Q: Which surface of the target, a bacterial 6-phosphogluconolactonase, does this 73-residue minibinder cover?
The target sequence: MLDRDYALLVGSYSDMDALAHQPYAPVPGKGIYAMTLDKAGKLSLTATTEALNPAVMIPHSDGKTLYAIVETIQDEGTVLRYTVNADGTLTYHDTFQASGRSTCYLALSPEKDAAIVINYWDAIVDVVDVDAEGKLGAIRQSFKQFYRPQGEWRQVTDREDHWGNRQVGPHAHCAHFWNGRVFIPDLGENAVFQYRYDAGKKELTRETYIPFEAGSGPRHMAMHPTLDICYVSNELFNTVCVARLDASEPEAVKPRLIPFQYESTVDDRENVSYVSEIKLSPDAKFLYVSNRGDNSLAIFKVLEDGQLERTGLVPTGGKFPRHFSITPCGKAVIVANQDSGHIRVLSRDVETGDLTMTDEIYEIPAPNYIRFVNC
The starting binder: SRAHQLKMAKYQQQYMEDFMEVLESEKEKLLEKNGGGDVEDEEDAEYLEFLEENMEGVAEILEEIAEEIEELE

Modelled complex:
């Protein structure tokens, strides 16, 4: 099935009462599960590391350092720094204290000497020093993201979910550096914010924002590696926005993310569902999106101009697929079914992008994130 | 559940109270930049109006949240 054995880490929710959302998982997870996916596509456990709600795991460019992001609404979030050992175990080093709640993302600067830490709940953005060992240090800047609308503050009250109305105010969800700028989607503001990044000062200055349709709830982004194209997932609308990235007039203050296509991630948008993860295949010929509620992976072919054509909608074999990851060889997808408490393996056809469920299943309570490591 | 709804309503209340503090701080900075007097710069006057409109909206939402909490008790 695969070109080699792979090591991976699987995050899990260990304290579901501490979340801004309510997983229906019957038992909590232990934190981080270190696993092996062998060449035959079989999963086995190597070790567990206890951690509070490690919901996002971001590697440092050194290939050994890992940041695990602690998601909690009860307190300001944290970022745990580990070394990933050769045997799959984690060695803990230190904890960084974020400035906001439900911390959900970390983006390293191109220079690797700074990081942007995103706090979802209160939309607080931290710009933080990163030293030579990858340690997060001084906060250079911390601010609440909100845009300057003319007119009414809009509340989207027609959304039916267990978390209440999530658009009464800003909720920042990720960050991506691009060409001296940073884009930060905001679920609550229905926009992608655009900042200029000053690498010398390690500071963001807001330039403008890119409005999305009211109620859409932008969440995550995938940047095309060779085209000036990005993809923005809309959690609440169950769509993917295809946008051009405008590099012209590099000093001008103007919108750099220009939407031009929208594609549905589900067949029936009347069903309650929430887009979560969005990823390009390793060759960037296909895009994948997970649908929590529909319980599916949407498959899109990436056309020559970056436009999308949906070619599949495949069940994940469980409930509430919060996250998935594609093997570096491109021949398998691992999906975390949060509410049914397992991860599943799908084989992937590299030429068609098609997914086929295998019989491999591994029980992990409340799984939320998958990261291949030691690649 | 009713217990979860009450928990989230209280977090939303704290969220909006904190947002009001941010808006108040931004207004204070804007007024200080303008010498504490009238805001005559067109861009700054537009930002002041934005801040005041948001503060009014947040106050209305806080009132609604307080009513929701009372009902959920």
């Amino acid at each position: 099935m695969l070109d080699r054995d792979y090591a991976l880490l699987v995050g899990s929710y260990s304290d579901m009462d501490a979340l801004a959302h309510q997983p229906y998982a019957p038992v909590p997870g232990k934190g981080i599960y270190a696993m092996t996916l062998d060449k035959a596509g079989k999963l086995s456990l190597t070790a567990t590391t206890e951690a509070l709600n490690p919901a996002v795991m971001i590697p440092h460019s050194d290939g050994k350092t890992l940041y695990a992001i602690v998601e909690t609404i009860q307190d300001e979030g944290t970022v745990l720094r580990y070394t990933v050992n050769a045997d799959g175990t984690l060695t803990y080093h230190d904890t960084f204290q974020a400035s906001g709640r439900s911390t959900c993302y970390l983006a390293l600067s191109p220079e690797k000497d700074a990081a942007i830490v995103i706090n979802y709940w209160d939309a607080i953005v931290d710009v933080v020093d990163v030293d030579a060992e990858g340690k997060l240090g001084a906060i250079r800047q911390s601010f609440k993201q909100f845009y300057r609308p003319q007119g009414e503050w809009r509340q989207v009250t027609d959304r039916e979910d267990h978390w209440g109305n999530r658009q009464v105010g800003p909720h920042a969800h990720c960050a991506h550096f691009w060409n001296g700028r940073v884009f930060i989607p905001d679920l609550g503001e229905n926009a992608v914010f655009q900042y200029r990044y000053d690498a010398g000062k390690k500071e963001l200055t807001r330039e403008t924002y890119i409005p999305f349709e009211a109620g859409s709830g932008p969440r995550h982004m995938a940047m095309h590696p060779t085209l000036d194209i990005c993809y923005v997932s809309n959690e609440l609308f169950n769509t993917v926005c295809v946008a051009r990235l405008d590099a012209s007039e590099p000093e001008a203050v103007k919108p750099r993310l220009i939407p031009f296509q929208y594609e549905s991630t589900v067949d029936d948008r009347e069903n309650v569902s929430y887009v979560s993860e969005i990823k390009l295949s390793p060759d960037a010929k296909f895009l994948y999106v997970s649908n929590r509620g529909d319980n599916s992976l949407a498959i899109f072919k990436v056309l020559e101009d970056g436009q999308l054509e949906r070619t599949g909608l495949v069940p994940t074999g469980g409930k509430f697929p919060r996250h998935f990851s594609i093997t570096p060889c491109g021949k398998a997808v691992i999906v975390a079914n949060q509410d049914s408490g397992h991860i599943r393996v799908l084989s992937r056809d590299v030429e068609t992008g098609d997914l086929t469920m295998t019989d491999e299943i591994y029980e992990i309570p409340a799984p939320n994130y998958i990261r291949f490591v030691n690649c | 559940s009713r217990a979860h709804q009450l928990k989230m309503a209280k977090y939303q209340q704290q969220y909006m109270e904190d947002f009001m503090e941010v808006l108040e701080s931004e207004k204070e900075k804007l007024l200080e930049k303008n010498g504490g007097g009238d805001v005559e710069d067109e861009e700054d006057a537009e930002y002041l109006e934005f801040l005041e409109e948001n503060m009014e909206g947040v106050a209305e939402i806080l009132e609604e949240i307080a009513e929701e909490i009372e009902e959920l008790e």

A: A patch made mostly of loops. Binder helix 1 runs from target A20 and Q22 past W121 to K144 and F146, while helix 2 lies along F146 to P149 and W153. All structures and outcomes here are computed from models, not measured.

Q: Binder F19, in helix 1, rests on target K144, F146, W153 and P170. Does F19→W send predicted binding up, down or nowhere?

A: Down. Tryptophan keeps only K144 and F146, the binder shifts, and its L23 leaves target F146. The larger ring probably doesn't fit. The starting design remains the current lead.

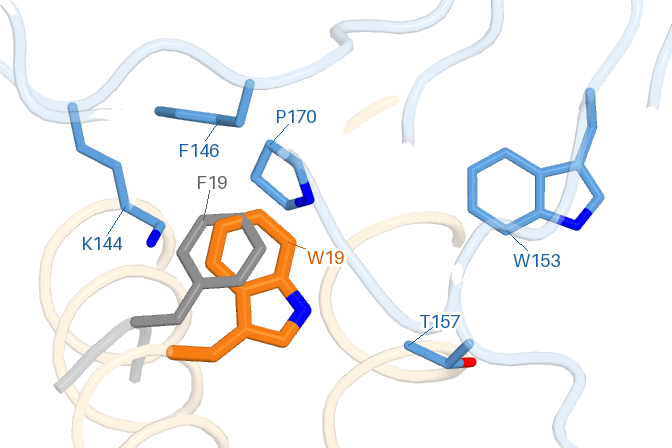
F19→W beside target K144, F146, W153 and P170, with the old side chain gray, the new one orange and target residues blue. Dashes in these pictures mark polar contacts in a single prediction; some don't hold up in repeat predictions, and the text doesn't count them.

Q: Binder Y47, in helix 2, only grazes target F146. Is Y47→W expected to engage the target more strongly?

A: No, about as strongly. Tryptophan settles against F146, and binder E64 gains a salt bridge to target R154, but these contacts bring no clear benefit. The substitution is dropped.

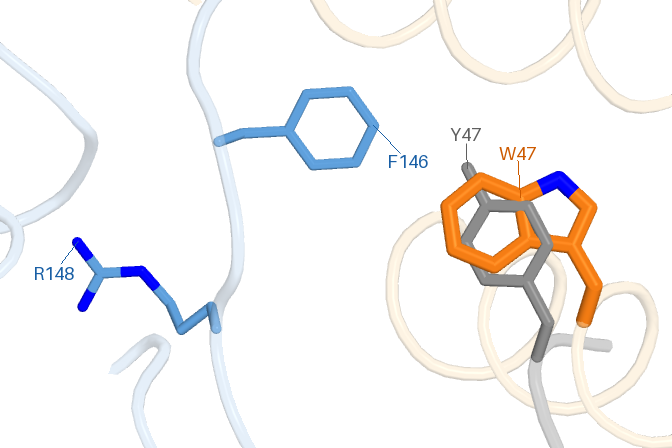
Y47→W near target F146 and R148.

Q: Binder V22 in helix 1 touches target K144, and I61 in helix 2 touches W153. Is the V22→I/I61→V variant predicted to be the better binder?

A: No, worse. I22 keeps K144, V61 trades W153 for target R154 and V168, and binder Y15 loses target H171. Valine may be too short to reach W153, though neither substitution can be blamed alone. Both are dropped.

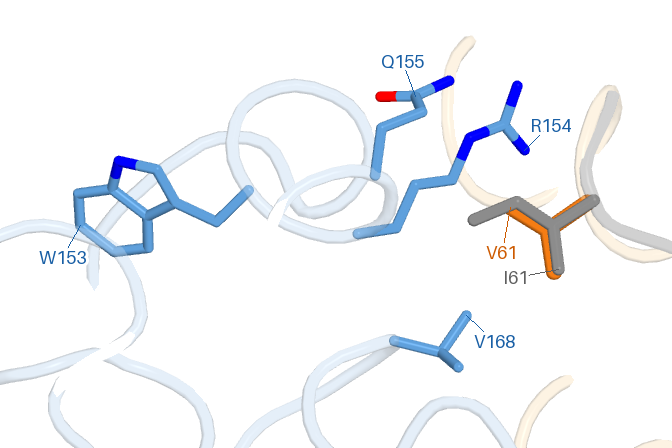
I61→V among target W153, R154 and V168.

Q: In helix 1, binder M8 contacts target A20 and W121, and Q12 also contacts W121. Is the predicted effect of M8→L/Q12→A on affinity enhancing, neutral or detrimental?

A: Strongly detrimental. The model finds no reliable placement for the binder, so there are no new contacts to read. Changing two neighbors of W121 together may remove too much support. The current lead stands.

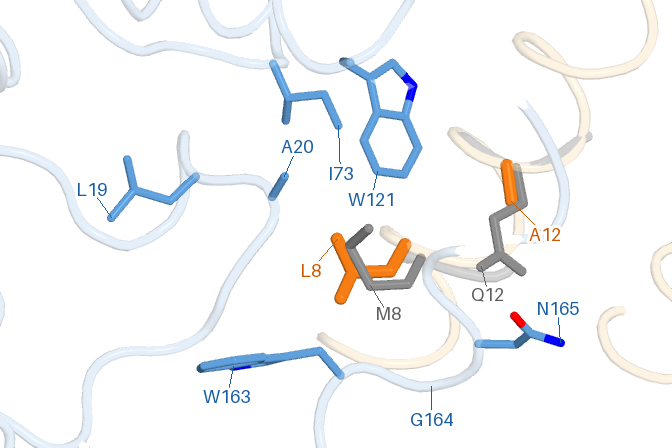
M8→L/Q12→A near target A20, W121 and N165.

Q: Binder F50, in helix 2, lies across target F146, Y147, R148 and P149. Would F50→V disrupt modelled binding?

A: No, it enhances it. Valine retains R148 and P149, and binder I61 picks up target R154. A smaller side chain may let the helix sit more comfortably against this loop. This variant becomes the current lead.

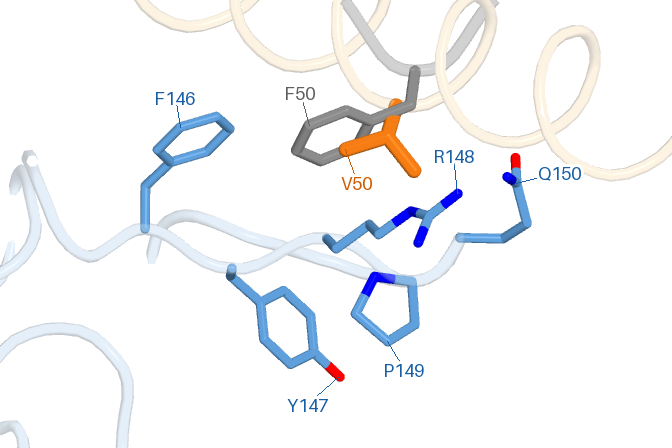
F50→V along the target loop from F146 to Q150.

Q: Next door, binder E49 leans on target Q150 and hydrogen-bonds to it. Does E49→N give better predicted affinity than the current lead has?

A: No, about equal. Asparagine makes no lasting contact, and binder M16 loses target V168. The bond to Q150 seems dispensable, perhaps because water can replace it. E49 stays.

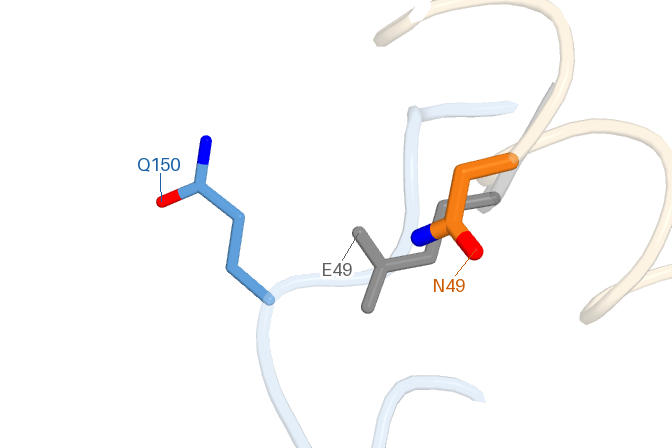
E49→N beside target Q150.

Q: Binder Q12 now touches target W121 and hydrogen-bonds to the N165 backbone, while E49 holds Q150. With Q12→A/E49→K, is predicted binding up, down or flat?

A: Down. Alanine merely brushes target W121 and W163, lysine finds no stable partner, and binder V50 loses target R148. Since asparagine at 49 was tolerated, suspicion falls on Q12→A, but the charge reversal could also contribute. Neither is kept.

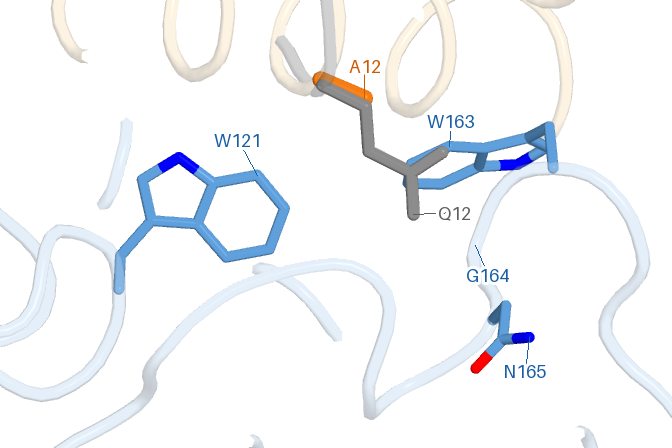
Q12→A near target W121, W163 and N165.

Q: Binder Y11, in helix 1, nestles against target I73, Q74 and W121. Should Y11→F make the modelled binder engage more strongly?

A: No, far less strongly. Phenylalanine keeps only I73. It lacks just the hydroxyl, so that group probably helps seat the ring in these partly polar surroundings, although no hydrogen bond from it is evident. Y11 stays.

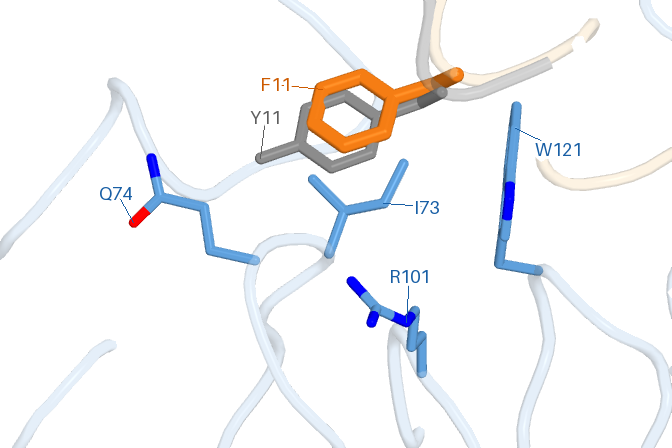
Y11→F among target I73, Q74, R101 and W121.

Q: Binder F19 still meets target K144, F146, W153 and P170. Is the F19→I variant predicted to bind better?

A: No, much worse. Isoleucine reaches only F146. Binder Y15 gains a hydrogen bond to the target G169 backbone, but V50 and I61 lose target R148 and R154. A branched side chain apparently cannot span the site as the flat ring does, and F19 is retained.

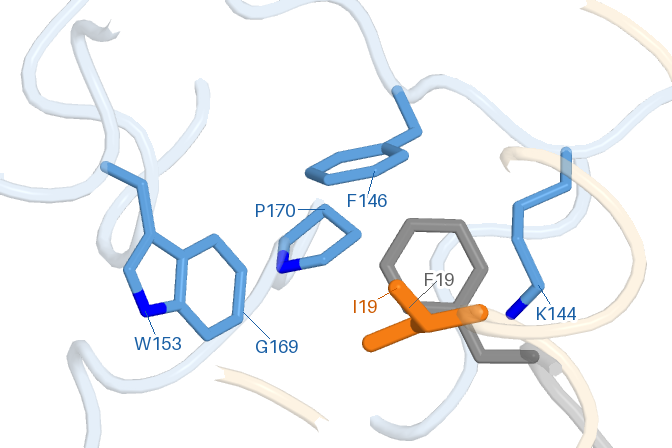
F19→I among target K144, F146, W153 and P170.

Q: Binder E60, in helix 2, has no persistent target contact. How would you classify the predicted effect of E60→R on affinity?

A: Neutral. Arginine finds no partner either, which likely explains why the charge matters little. Binder V50 and I61 again lose target R148 and R154, so those losses alone need not be costly. The current lead is unchanged.

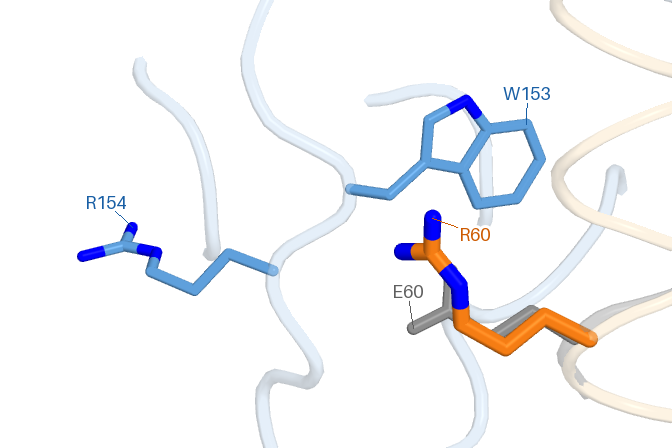
E60→R near target W153 and R154.

Q: Would F19→M, replacing the binder ring that touches target K144, F146, W153 and P170, disrupt predicted binding?

A: Yes, severely. Methionine holds K144 and F146, and binder V22 gains F146, while V50 and I61 shed the same arginine contacts. Tryptophan, isoleucine and methionine all lose W153 and P170, suggesting that this site needs phenylalanine's shape as well as its hydrophobicity. F19 stays.

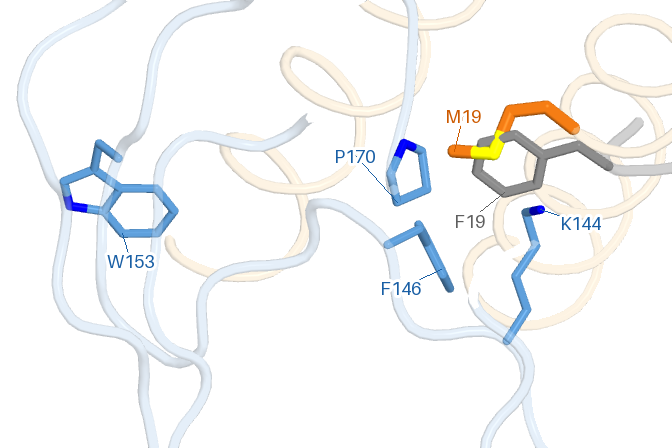
F19→M among target K144, F146, W153 and P170.

Q: In the current lead, binder Y47 lies against target R148. Does Y47→W give better computed affinity in this setting?

A: Yes, better. Tryptophan contacts target F146, Y147 and R206. Binder V50 moves from R148 to Y147, F19 adds target Q150, and E64 forms a salt bridge with R154. The same substitution was neutral alongside F50, so valine at 50 plausibly makes room for the larger ring. This is now the current lead.

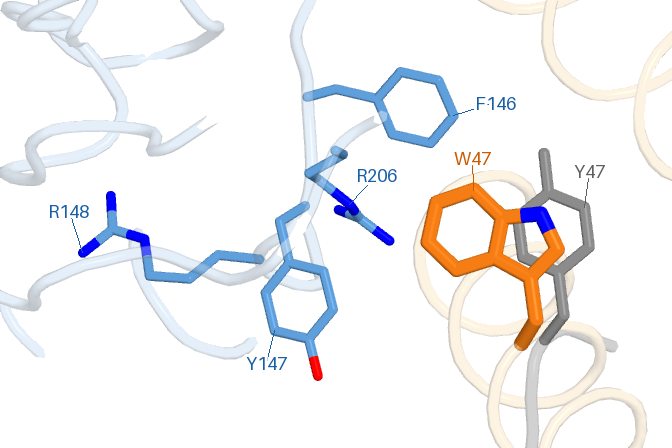
Y47→W among target F146, Y147, R148 and R206.

Q: Binder H4, near the start of helix 1, touches target Q22. Up, down or flat: what is the prediction for H4→F?

A: Up. Phenylalanine keeps Q22 and adds target A20, H21, H162 and W163. The nonpolar ring seems to bury itself between these two loops more readily than histidine. It joins the current lead.

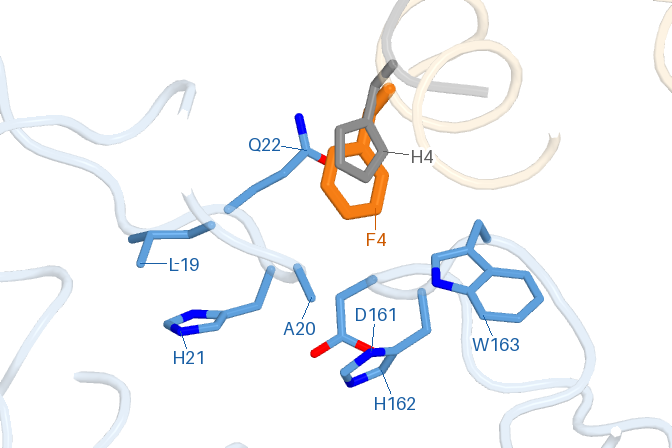
H4→F among target A20, H21, Q22, H162 and W163.

Q: In helix 1, binder M8 contacts target A20 and W121. Binder Y15 touches target W121, D122 and G169, and hydrogen-bonds to K144 and the P170 backbone. Is M8→I/Y15→D expected to engage the target more strongly?

A: Yes, more strongly. I8 keeps only A20, and binder I61 loses target V168. D15 stays against W121 and D122 and forms a salt bridge with K144. That charge pairing may outweigh the lost packing, but neither substitution appears alone, so the credit cannot be divided. Both are carried forward.

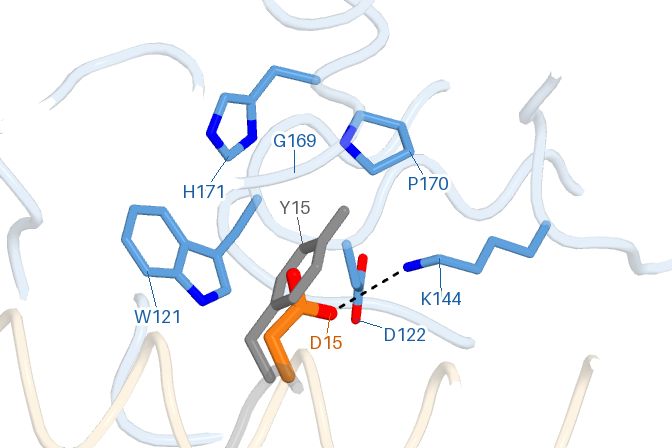
Y15→D near target W121, D122, K144 and P170.

Q: Which design is best overall?

A: The one carrying H4→F/M8→I/Y15→D/Y47→W/F50→V, predicted to bind far better than the start, with a confidently modelled interface.
Its sequence: SRAFQLKIAKYQQQDMEDFMEVLESEKEKLLEKNGGGDVEDEEDAEWLEVLEENMEGVAEILEEIAEEIEELE

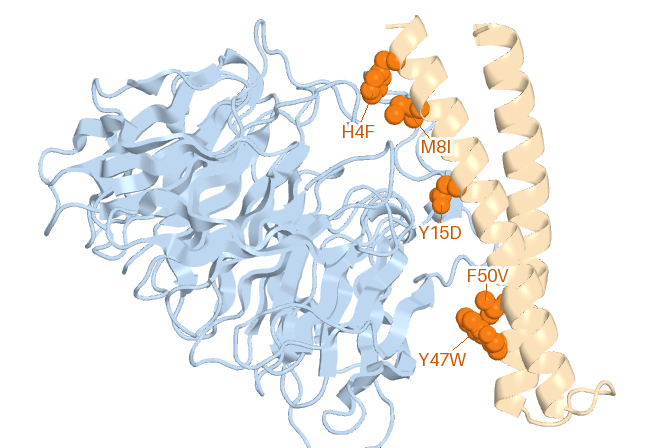
The final complex, with the target pale blue, the binder pale orange and side chains that differ from the start as orange spheres.

Q: What does this target want from a binder?

A: On helix 1, the predictions favor phenylalanine at 4 against target A20 to Q22 and W163, tyrosine at 11 against I73, Q74 and W121, and phenylalanine at 19 against K144, F146 and P170. Less certainly, they favor glutamine at 12 for the N165 backbone, and isoleucine at 8 together with aspartate at 15, which pairs with K144. On helix 2, they favor a small valine at 50 with a large tryptophan at 47 reaching target F146 and R206.

Positions 49 and 60 look more forgiving. The predictions argue against removing the Y11 hydroxyl, putting tryptophan, isoleucine or methionine at 19, combining V22→I with I61→V, or using either pair that contains Q12→A.